# Binder design against a DUF5615 domain-containing protein

The target was a DUF5615 domain-containing protein from Alphaproteobacteria.

Target sequence: MKFLVDAQLPPGLCDWLREKGHEAIHVRDLGEQVFTDIRIAQILEAEQSILLSKDEDFVTLRLPDRFAFLWLRCGNISNRGLAAWLELEWVSVERRLDAGARFITLR

Starting minibinder sequence: GLEELRKKFVEALPGEDPLVQAAIFVAIYRILKKKFGSEEKAIEVLEENREKFLKIMAKLYRKIMASDNPFKLGSIIKSDEELIEVLKSV

Predicted complex (target, then binder):
């Protein structure tokens, strides 16, 4: 699967996703200085990517049926805590994405 | 069941970070489940080898907490030579 990692999440998460066998890019690596929610949605459609973000504003956007939003409701969590939490949930997340889920919330 | 076993292992592990402790347990459980194709067998192996797995999990916890790259948690677990040896023996 291909993931787009939002600016509020650490770039190291991309390496974690690649170790899990996925493609990943962080929004900072796209060469744009400022990203609006609408711009992010345009990129997701063009790249056919799954969005990882902490931002609930993407909940209100209509994404294409074959693209997904993985909403991380983790609050102010350390990078170690984020990695550990994702290790706990990841098999379930992958199964749901493979089954066609377009919206996954992790809390 | 699995939830009860996870609680027992996490409670027995040293340190103050239950999320990292749980992540270690779940990572090892998933390797065993893949090896044996059965949740029930993976639970049985963990219970029958409780002291061995607790010792390894405690070591992995210290390695993870000492690491300067928090996103290496999974690779630290999977590459541990002592864990690999125990997984071969069961």
């Amino acid at each position: 699967m291909k993931f787009l990692v939002d600016a509020q999440l650490p770039p190291g998460l991309c390496d974690w996703l690649r170790e899990k066998g996925h493609e990943a890019i962080h929004v900072r690596d796209l060469g744009e200085q400022v990203f609006t929610d609408i711009r992010i949605a345009q990129i997701l459609e063009a790249e056919q990517s799954i969005l990882l973000s902490k931002d609930e504003d993407f909940v209100t956007l209509r994404l294409p049926d074959r693209f997904a939003f993985l909403w991380l409701r983790c609050g102010n969590i350390s990078n170690r805590g984020l990695a550990a939490w994702l290790e706990l949930e990841w098999v379930s997340v992958e199964r749901r994405l493979d089954a066609g889920a377009r919206f996954i919330t992790l809390r | 069941g699995l939830e009860e076993l996870r609680k027992k292992f996490v409670e027995a592990l040293p340190g103050e970070d239950p999320l990292v402790q749980a992540a270690i347990f779940v990572a090892i459980y998933r390797i065993l489940k893949k090896k044996f194709g059965s949740e029930e067998k993976a639970i049985e192996v963990l219970e029958e080898n409780r002291e061995k797995f607790l010792k390894i999990m405690a070591k992995l916890y210290r390695k993870i907490m000492a690491s300067d790259n928090p996103f290496k948690l999974g690779s630290i677990i999977k590459s541990d030579e002592e864990l690999i040896e125990v997984l071969k023996s069961v």

All structures and binding effects described here came from computation, and none was measured.

## 1. L19->Y

With L19->Y, computed binding went down, so the starting design remained the parent. From its binder loop, leucine had nestled against the target's G81, A84, W85 and L88. Tyrosine kept W85 and reached I77 but left the others, suggesting that a long, flat ring suited this patch less well than a compact aliphatic side chain.

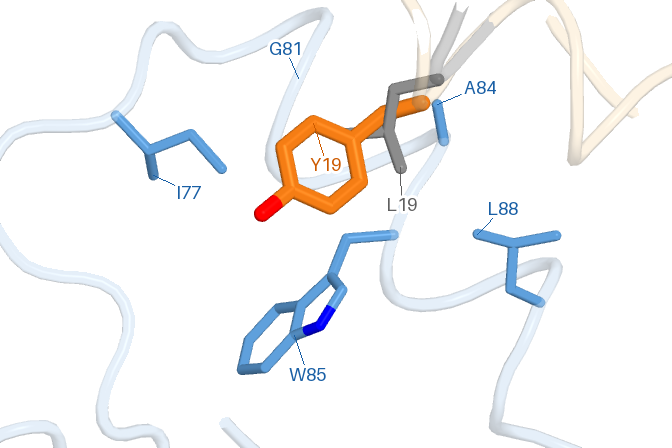
L19->Y near the target's I77, G81, A84, W85 and L88, with the old side chain gray, the new one orange and target residues blue. Each close-up shows one of several predicted models, with close polar atoms joined by dashes; the text goes by what most predictions agree on, which may be fewer bonds.

## 2. R30->K and L73->M

R30->K with L73->M left predicted binding about unchanged, and neither was kept. In binder helix 2, arginine had hydrogen-bonded to the backbone of the target's E87 and L88 while resting on V91; lysine retained only V91. In helix 4, methionine held the target's A84 but traded E87 for A83. The mutations may have mattered little or offset each other.

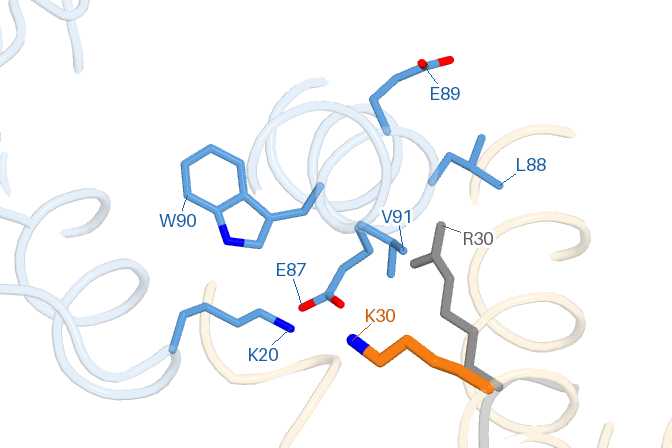
R30->K beside the target's E87, L88 and V91.

## 3. V26->T and L73->I

The design carrying V26->T and L73->I was expected to be a stronger binder and became the parent. Threonine, close to valine in shape, stayed against the target's L88. Isoleucine added the target's A83 to leucine's A84 and E87, and the binder's G74 backbone gained a hydrogen bond to E87. Broader coverage at position 73 was a plausible cause, though this design did not separate the mutations.

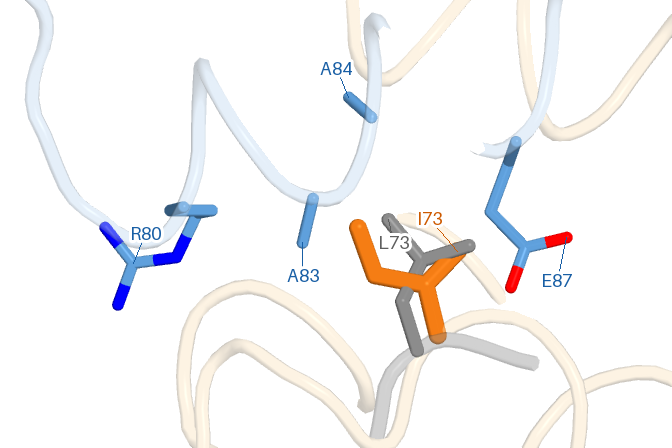
L73->I with the target's A83, A84 and E87.

## 4. A22->P, A27->T and I64->F

Together, A22->P, A27->T and I64->F improved predicted binding, and all were carried forward. In helix 2, proline preserved alanine's contact with the target's L88, while threonine came just within reach of E87. In helix 3, phenylalanine lay against the target's R80, which isoleucine had only grazed; the binder's V20 let go of R80, and the G74 hydrogen bond disappeared. Aromatic rings pair well with arginine, but the gain belonged to the set as a whole.

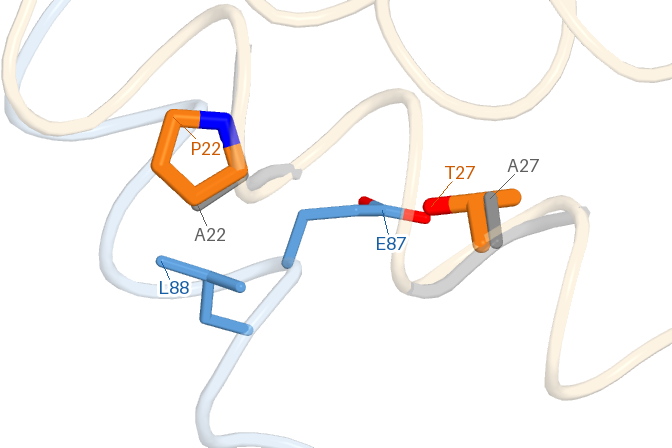
A22->P and A27->T near the target's E87 and L88.

## 5. F64->M and I73->V

The modelled interaction got much weaker with F64->M and I73->V, and the parent stood. Methionine scarcely reached the target's R80, where the ring had been seated. Valine, a carbon shorter than isoleucine, kept the target's E87 but lost A83 and A84. Thinner packing at either site could have been responsible, and the return of the binder's V20 to R80 did not make up for it.

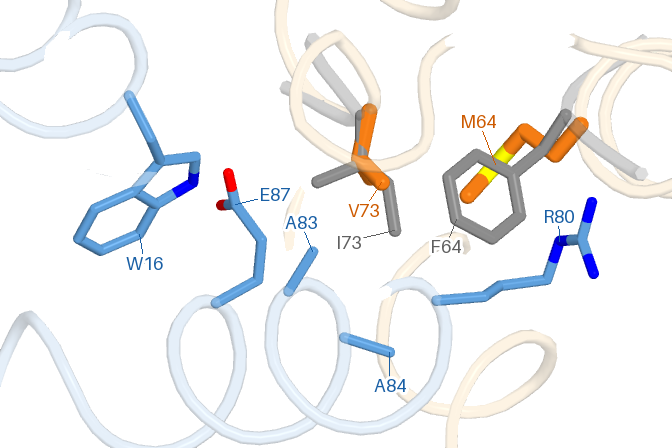
I73->V and F64->M with the target's R80, A83, A84 and E87.

## 6. F71->H and S75->P

F71->H with S75->P was computed to be highly unfavorable, and the design was dropped. It could not be placed reliably on the target. In the parent, F71 reached from a loop into a largely nonpolar site formed by the target's P10, G12, L13, W16, N79, L82 and A83, while S75 brushed E19. Histidine may have been too polar for that site, or proline may have disturbed helix 4.

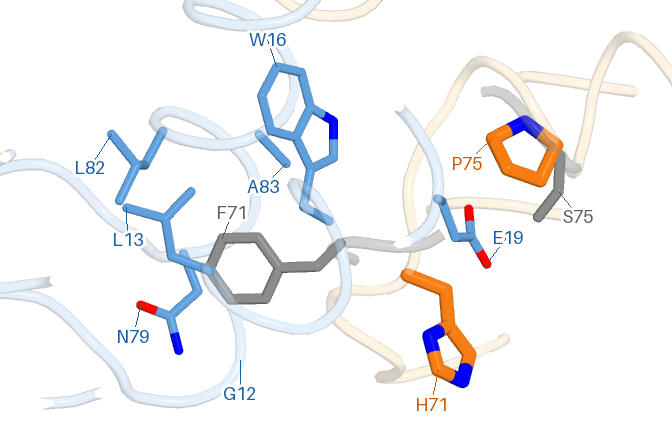
F71->H and S75->P laid onto the parent's pose, near the target's L13, W16, E19 and L82.

## 7. T26->I, F64->Y and P70->G

Predicted binding was reduced by T26->I, F64->Y and P70->G, so none was retained. Tyrosine still lay on the target's R80, but isoleucine only skimmed L88, and glycine gave up proline's packing on N79 and R80. The binder's R30 gained a salt bridge to E87 while losing its bond to L88 and nearing the like-charged K20; its K72 lost a salt bridge to the target's E19. Looser packing and a more flexible loop were possible causes.

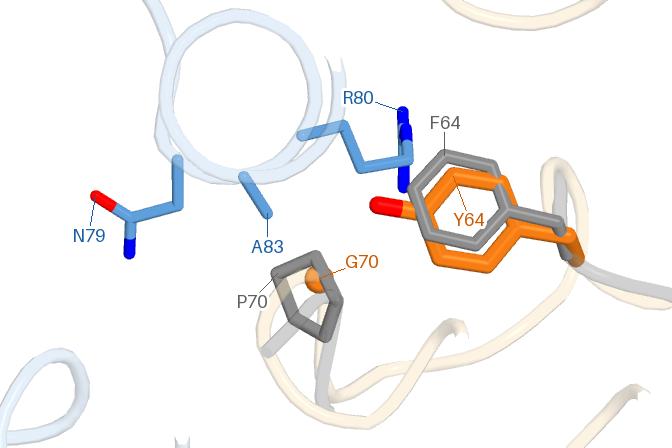
P70->G and F64->Y beside the target's N79, R80 and A83.

## 8. R30->K and F64->I

Combining R30->K with F64->I gave a design expected to be a weaker binder, leaving the parent in place. Lysine again kept the target's V91 without arginine's backbone hydrogen bonds. Isoleucine made only glancing contact with the target's R80, and the binder lost its M65 backbone bond to R80 and its K72 salt bridge. This fitted a preference for a ring at position 64 without isolating it.

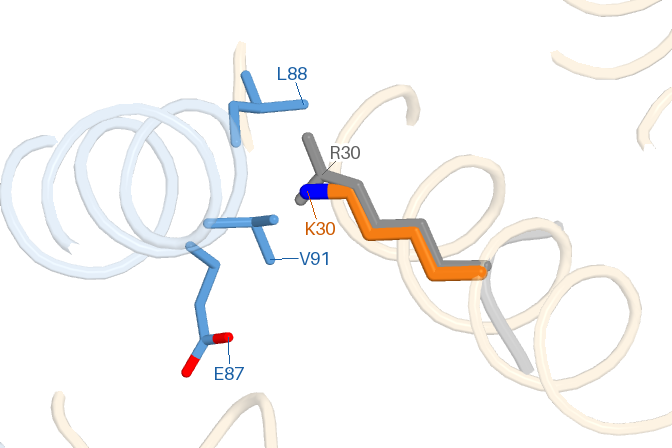
R30->K with the target's E87, L88 and V91.

## 9. R30->K and S75->N

Computed binding went down for R30->K plus S75->N, and the pair was discarded. Lysine once more touched only the target's V91. Asparagine settled against the target's E19 more closely than serine had, while the binder's K72 lost its salt bridge to that residue. The new packing may not have repaid the polar losses, though R30->K had also been part of the neutral design 2.

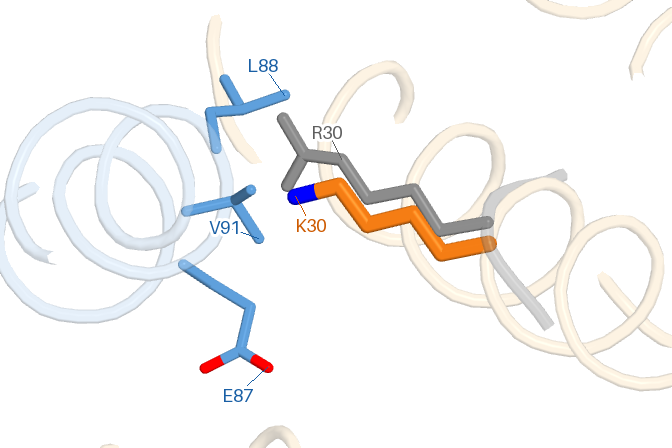
R30->K next to the target's E87, L88 and V91.

## 10. P70->V and F71->I

P70->V and F71->I sharply reduced predicted binding and were not kept. No dependable bound arrangement emerged. The mutations removed both the proline that rested on the target's N79 and R80 and the ring that occupied the site around L13 and W16. Isoleucine is nonpolar but may have filled that space poorly, and valine may have reshaped the loop.

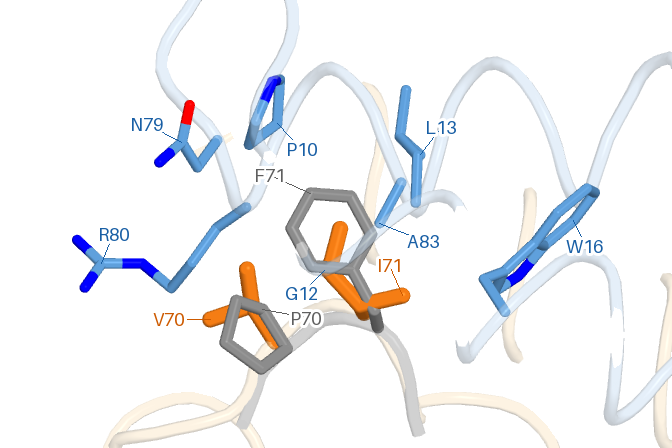
F71->I and P70->V near the target's L13, W16, N79 and R80.

## 11. E16->D and R30->N

With E16->D and R30->N the modelled interaction got stronger, making this design the parent. Binder loop position 16 had no lasting target contact before or after. Asparagine kept the target's V91 without arginine's backbone bonds, and the binder's T27 gained a hydrogen bond to E87. The K72 salt bridge was lost here too, so neither it nor the arginine bonds appeared essential. The T27 bond or the removal of positive charge may have helped, but the contacts did not settle it.

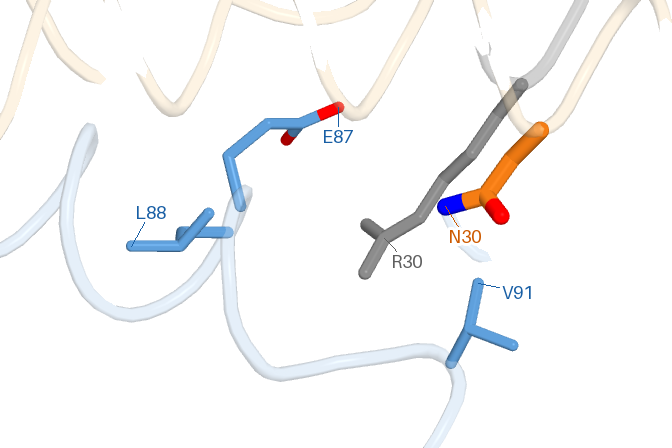
R30->N beside the target's E87, L88 and V91.

## 12. A23->R and P70->H

The design with A23->R and P70->H was expected to be a far weaker binder and was set aside. Its position on the target was uncertain. In the parent, A23 in helix 2 sat directly against the target's A84, probably leaving little room for a long, charged arginine. Histidine also displaced the loop proline from the target's N79 and R80, so either mutation could have been the cause.

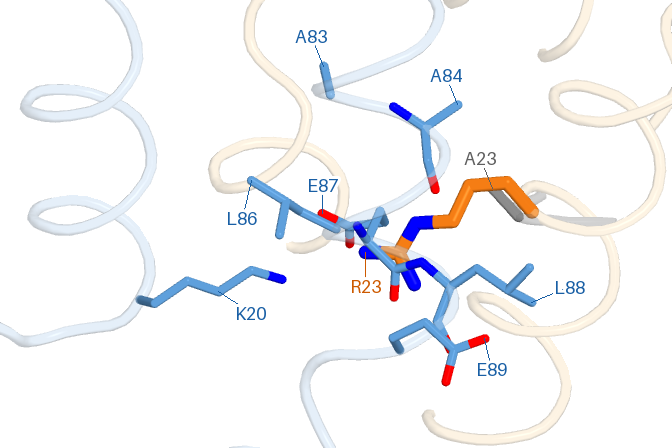
A23->R laid onto the parent's pose, near the target's A84, E87 and L88.

## 13. I73->L

On its own, I73->L was computed to be strongly unfavorable, so isoleucine stayed. Leucine held the target's A84 and E87 but lost A83, and the hydrogen bond to E87 passed from the binder's T27 to the G74 backbone. Since these side chains are isomers, shape probably mattered more than size. Of the residues tried here, only isoleucine spanned A83, A84 and E87.

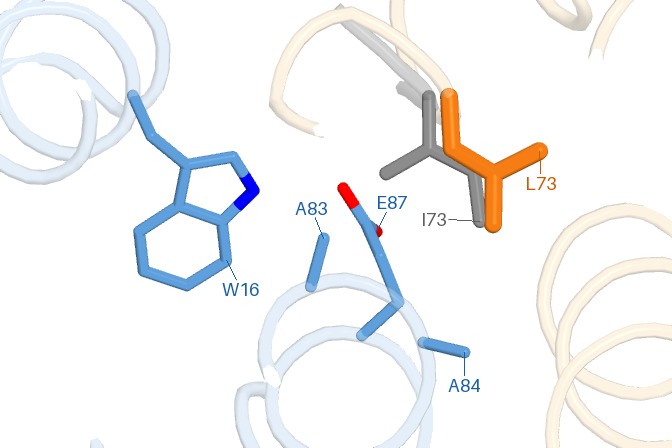
I73->L with the target's A83, A84 and E87.

## 14. L19->D and I73->L

Computed binding went down steeply with L19->D and I73->L, and the parent was retained. The model found no convincing complex. Aspartate put a charge where leucine had covered the target's G81 and W85, a likely poor match. However, I73->L had already been very costly alone, so the effect of aspartate remained unknown.

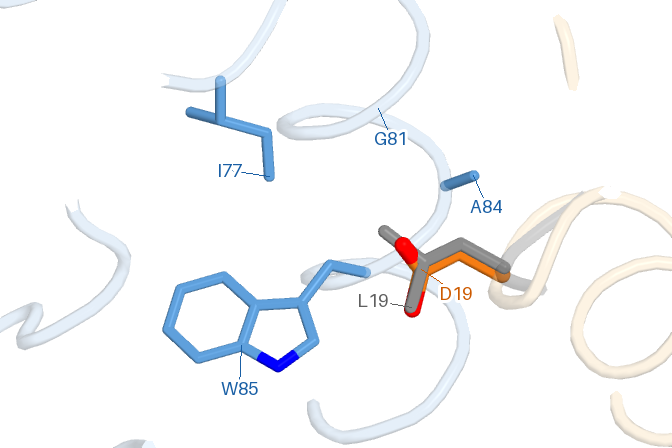
L19->D near the target's G81, A84 and W85.

## 15. A23->L and G74->R

A23->L with G74->R made the modelled interaction much weaker, and neither was adopted. There was no trustworthy pose from which to read new contacts. Both mutations enlarged small residues facing the target: A23 had rested on its A84, and G74 in helix 4 had just touched its E87. Crowding was a reasonable inference, but could not be assigned to either site.

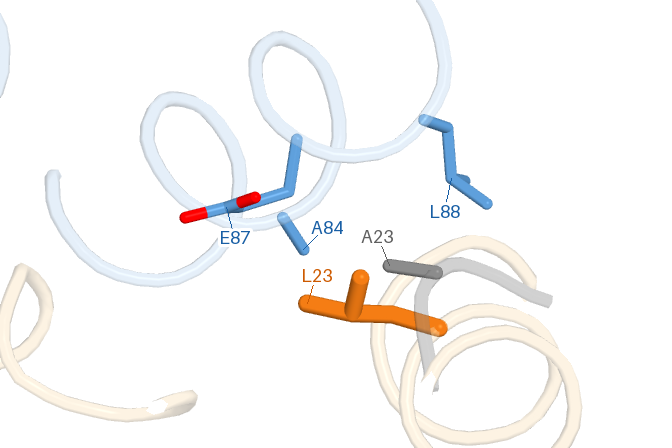
A23->L beside the target's A84, E87 and L88.

## 16. F71->W

Predicted binding was improved by F71->W alone, and this design became the parent. Tryptophan met the same target residues as phenylalanine: P10, G12, L13, W16, N79, L82 and A83. The binder's S75 gained a hydrogen bond to the target's E19, while its T27 lost the one to E87. The larger ring probably filled the site more completely, consistent with the poor results of designs carrying the smaller histidine or isoleucine.

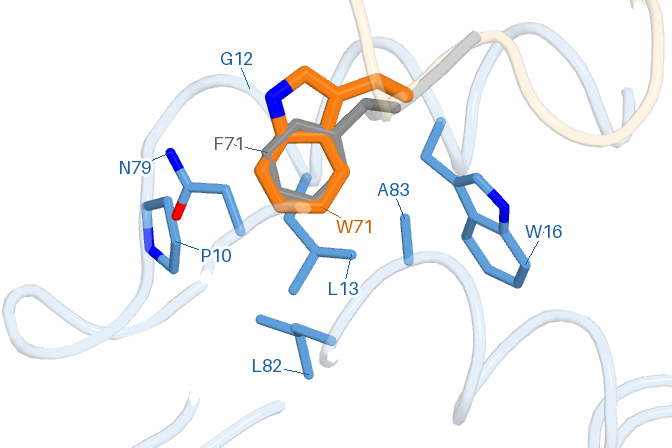
F71->W among the target's P10, G12, L13, W16, N79, L82 and A83.

## 17. A23->T

The single mutation A23->T was computed to be unfavorable, and alanine was kept. Threonine preserved alanine's contacts with the target's A84 and L88, reached E87 and hydrogen-bonded to the A84 backbone. Yet the binder's P22 came off L88 and its N30 came off V91. Even this modest bulk may have pushed helix 2 away, in keeping with the arginine and leucine designs.

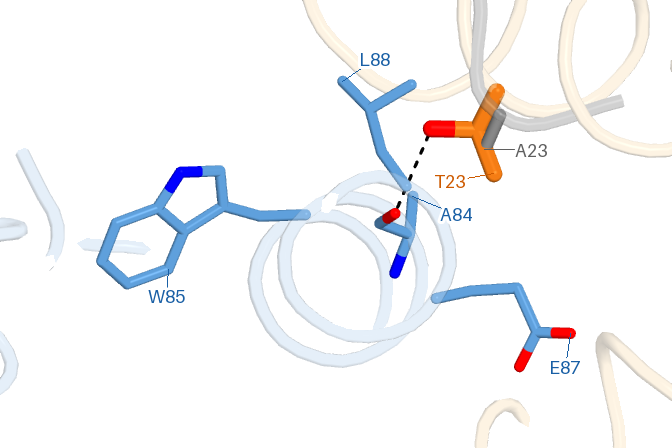
A23->T with the target's A84, W85, E87 and L88.

## The final design

Design 16 was the best overall and was expected to be a far stronger binder than the start, with a confidently modelled interface. It carried E16->D, A22->P, V26->T, A27->T, R30->N, I64->F, F71->W and L73->I.

Final sequence: GLEELRKKFVEALPGDDPLVQPAIFTTIYNILKKKFGSEEKAIEVLEENREKFLKIMAKLYRKFMASDNPWKIGSIIKSDEELIEVLKSV

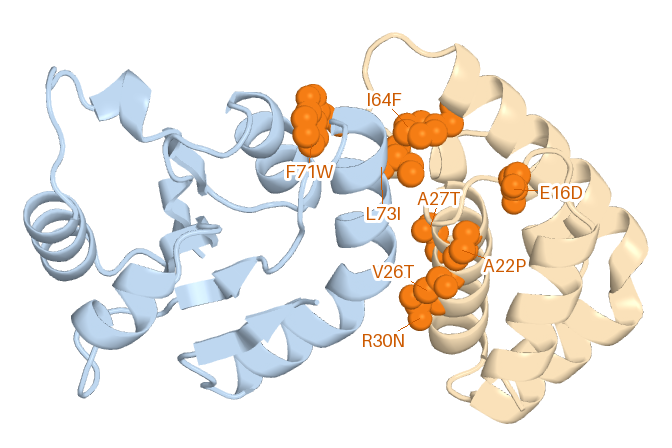
The final complex, with the target pale blue, the binder pale orange and side chains that differ from the start shown as orange spheres.

## What this target wants

The predictions favored a large aromatic at binder position 71, with tryptophan best in the site around the target's L13, W16 and L82. They also favored isoleucine at 73 across the target's A83, A84 and E87, alanine at 23 against A84 and L88, and leucine at 19 on G81 and W85. Single mutations supported each of these choices.

Evidence from combined mutations pointed to phenylalanine at binder position 64 and proline at 70, both against the target's R80. The binder's P22 and T26 on L88, and N30 on V91, completed the helix 2 contacts, though their individual contributions were untested.

The predictions argued against extra bulk at 23, tyrosine at 19 and leucine at 73, and less directly against shrinking 71 or replacing P70. Throughout, close fit appeared to matter more than any one hydrogen bond or salt bridge.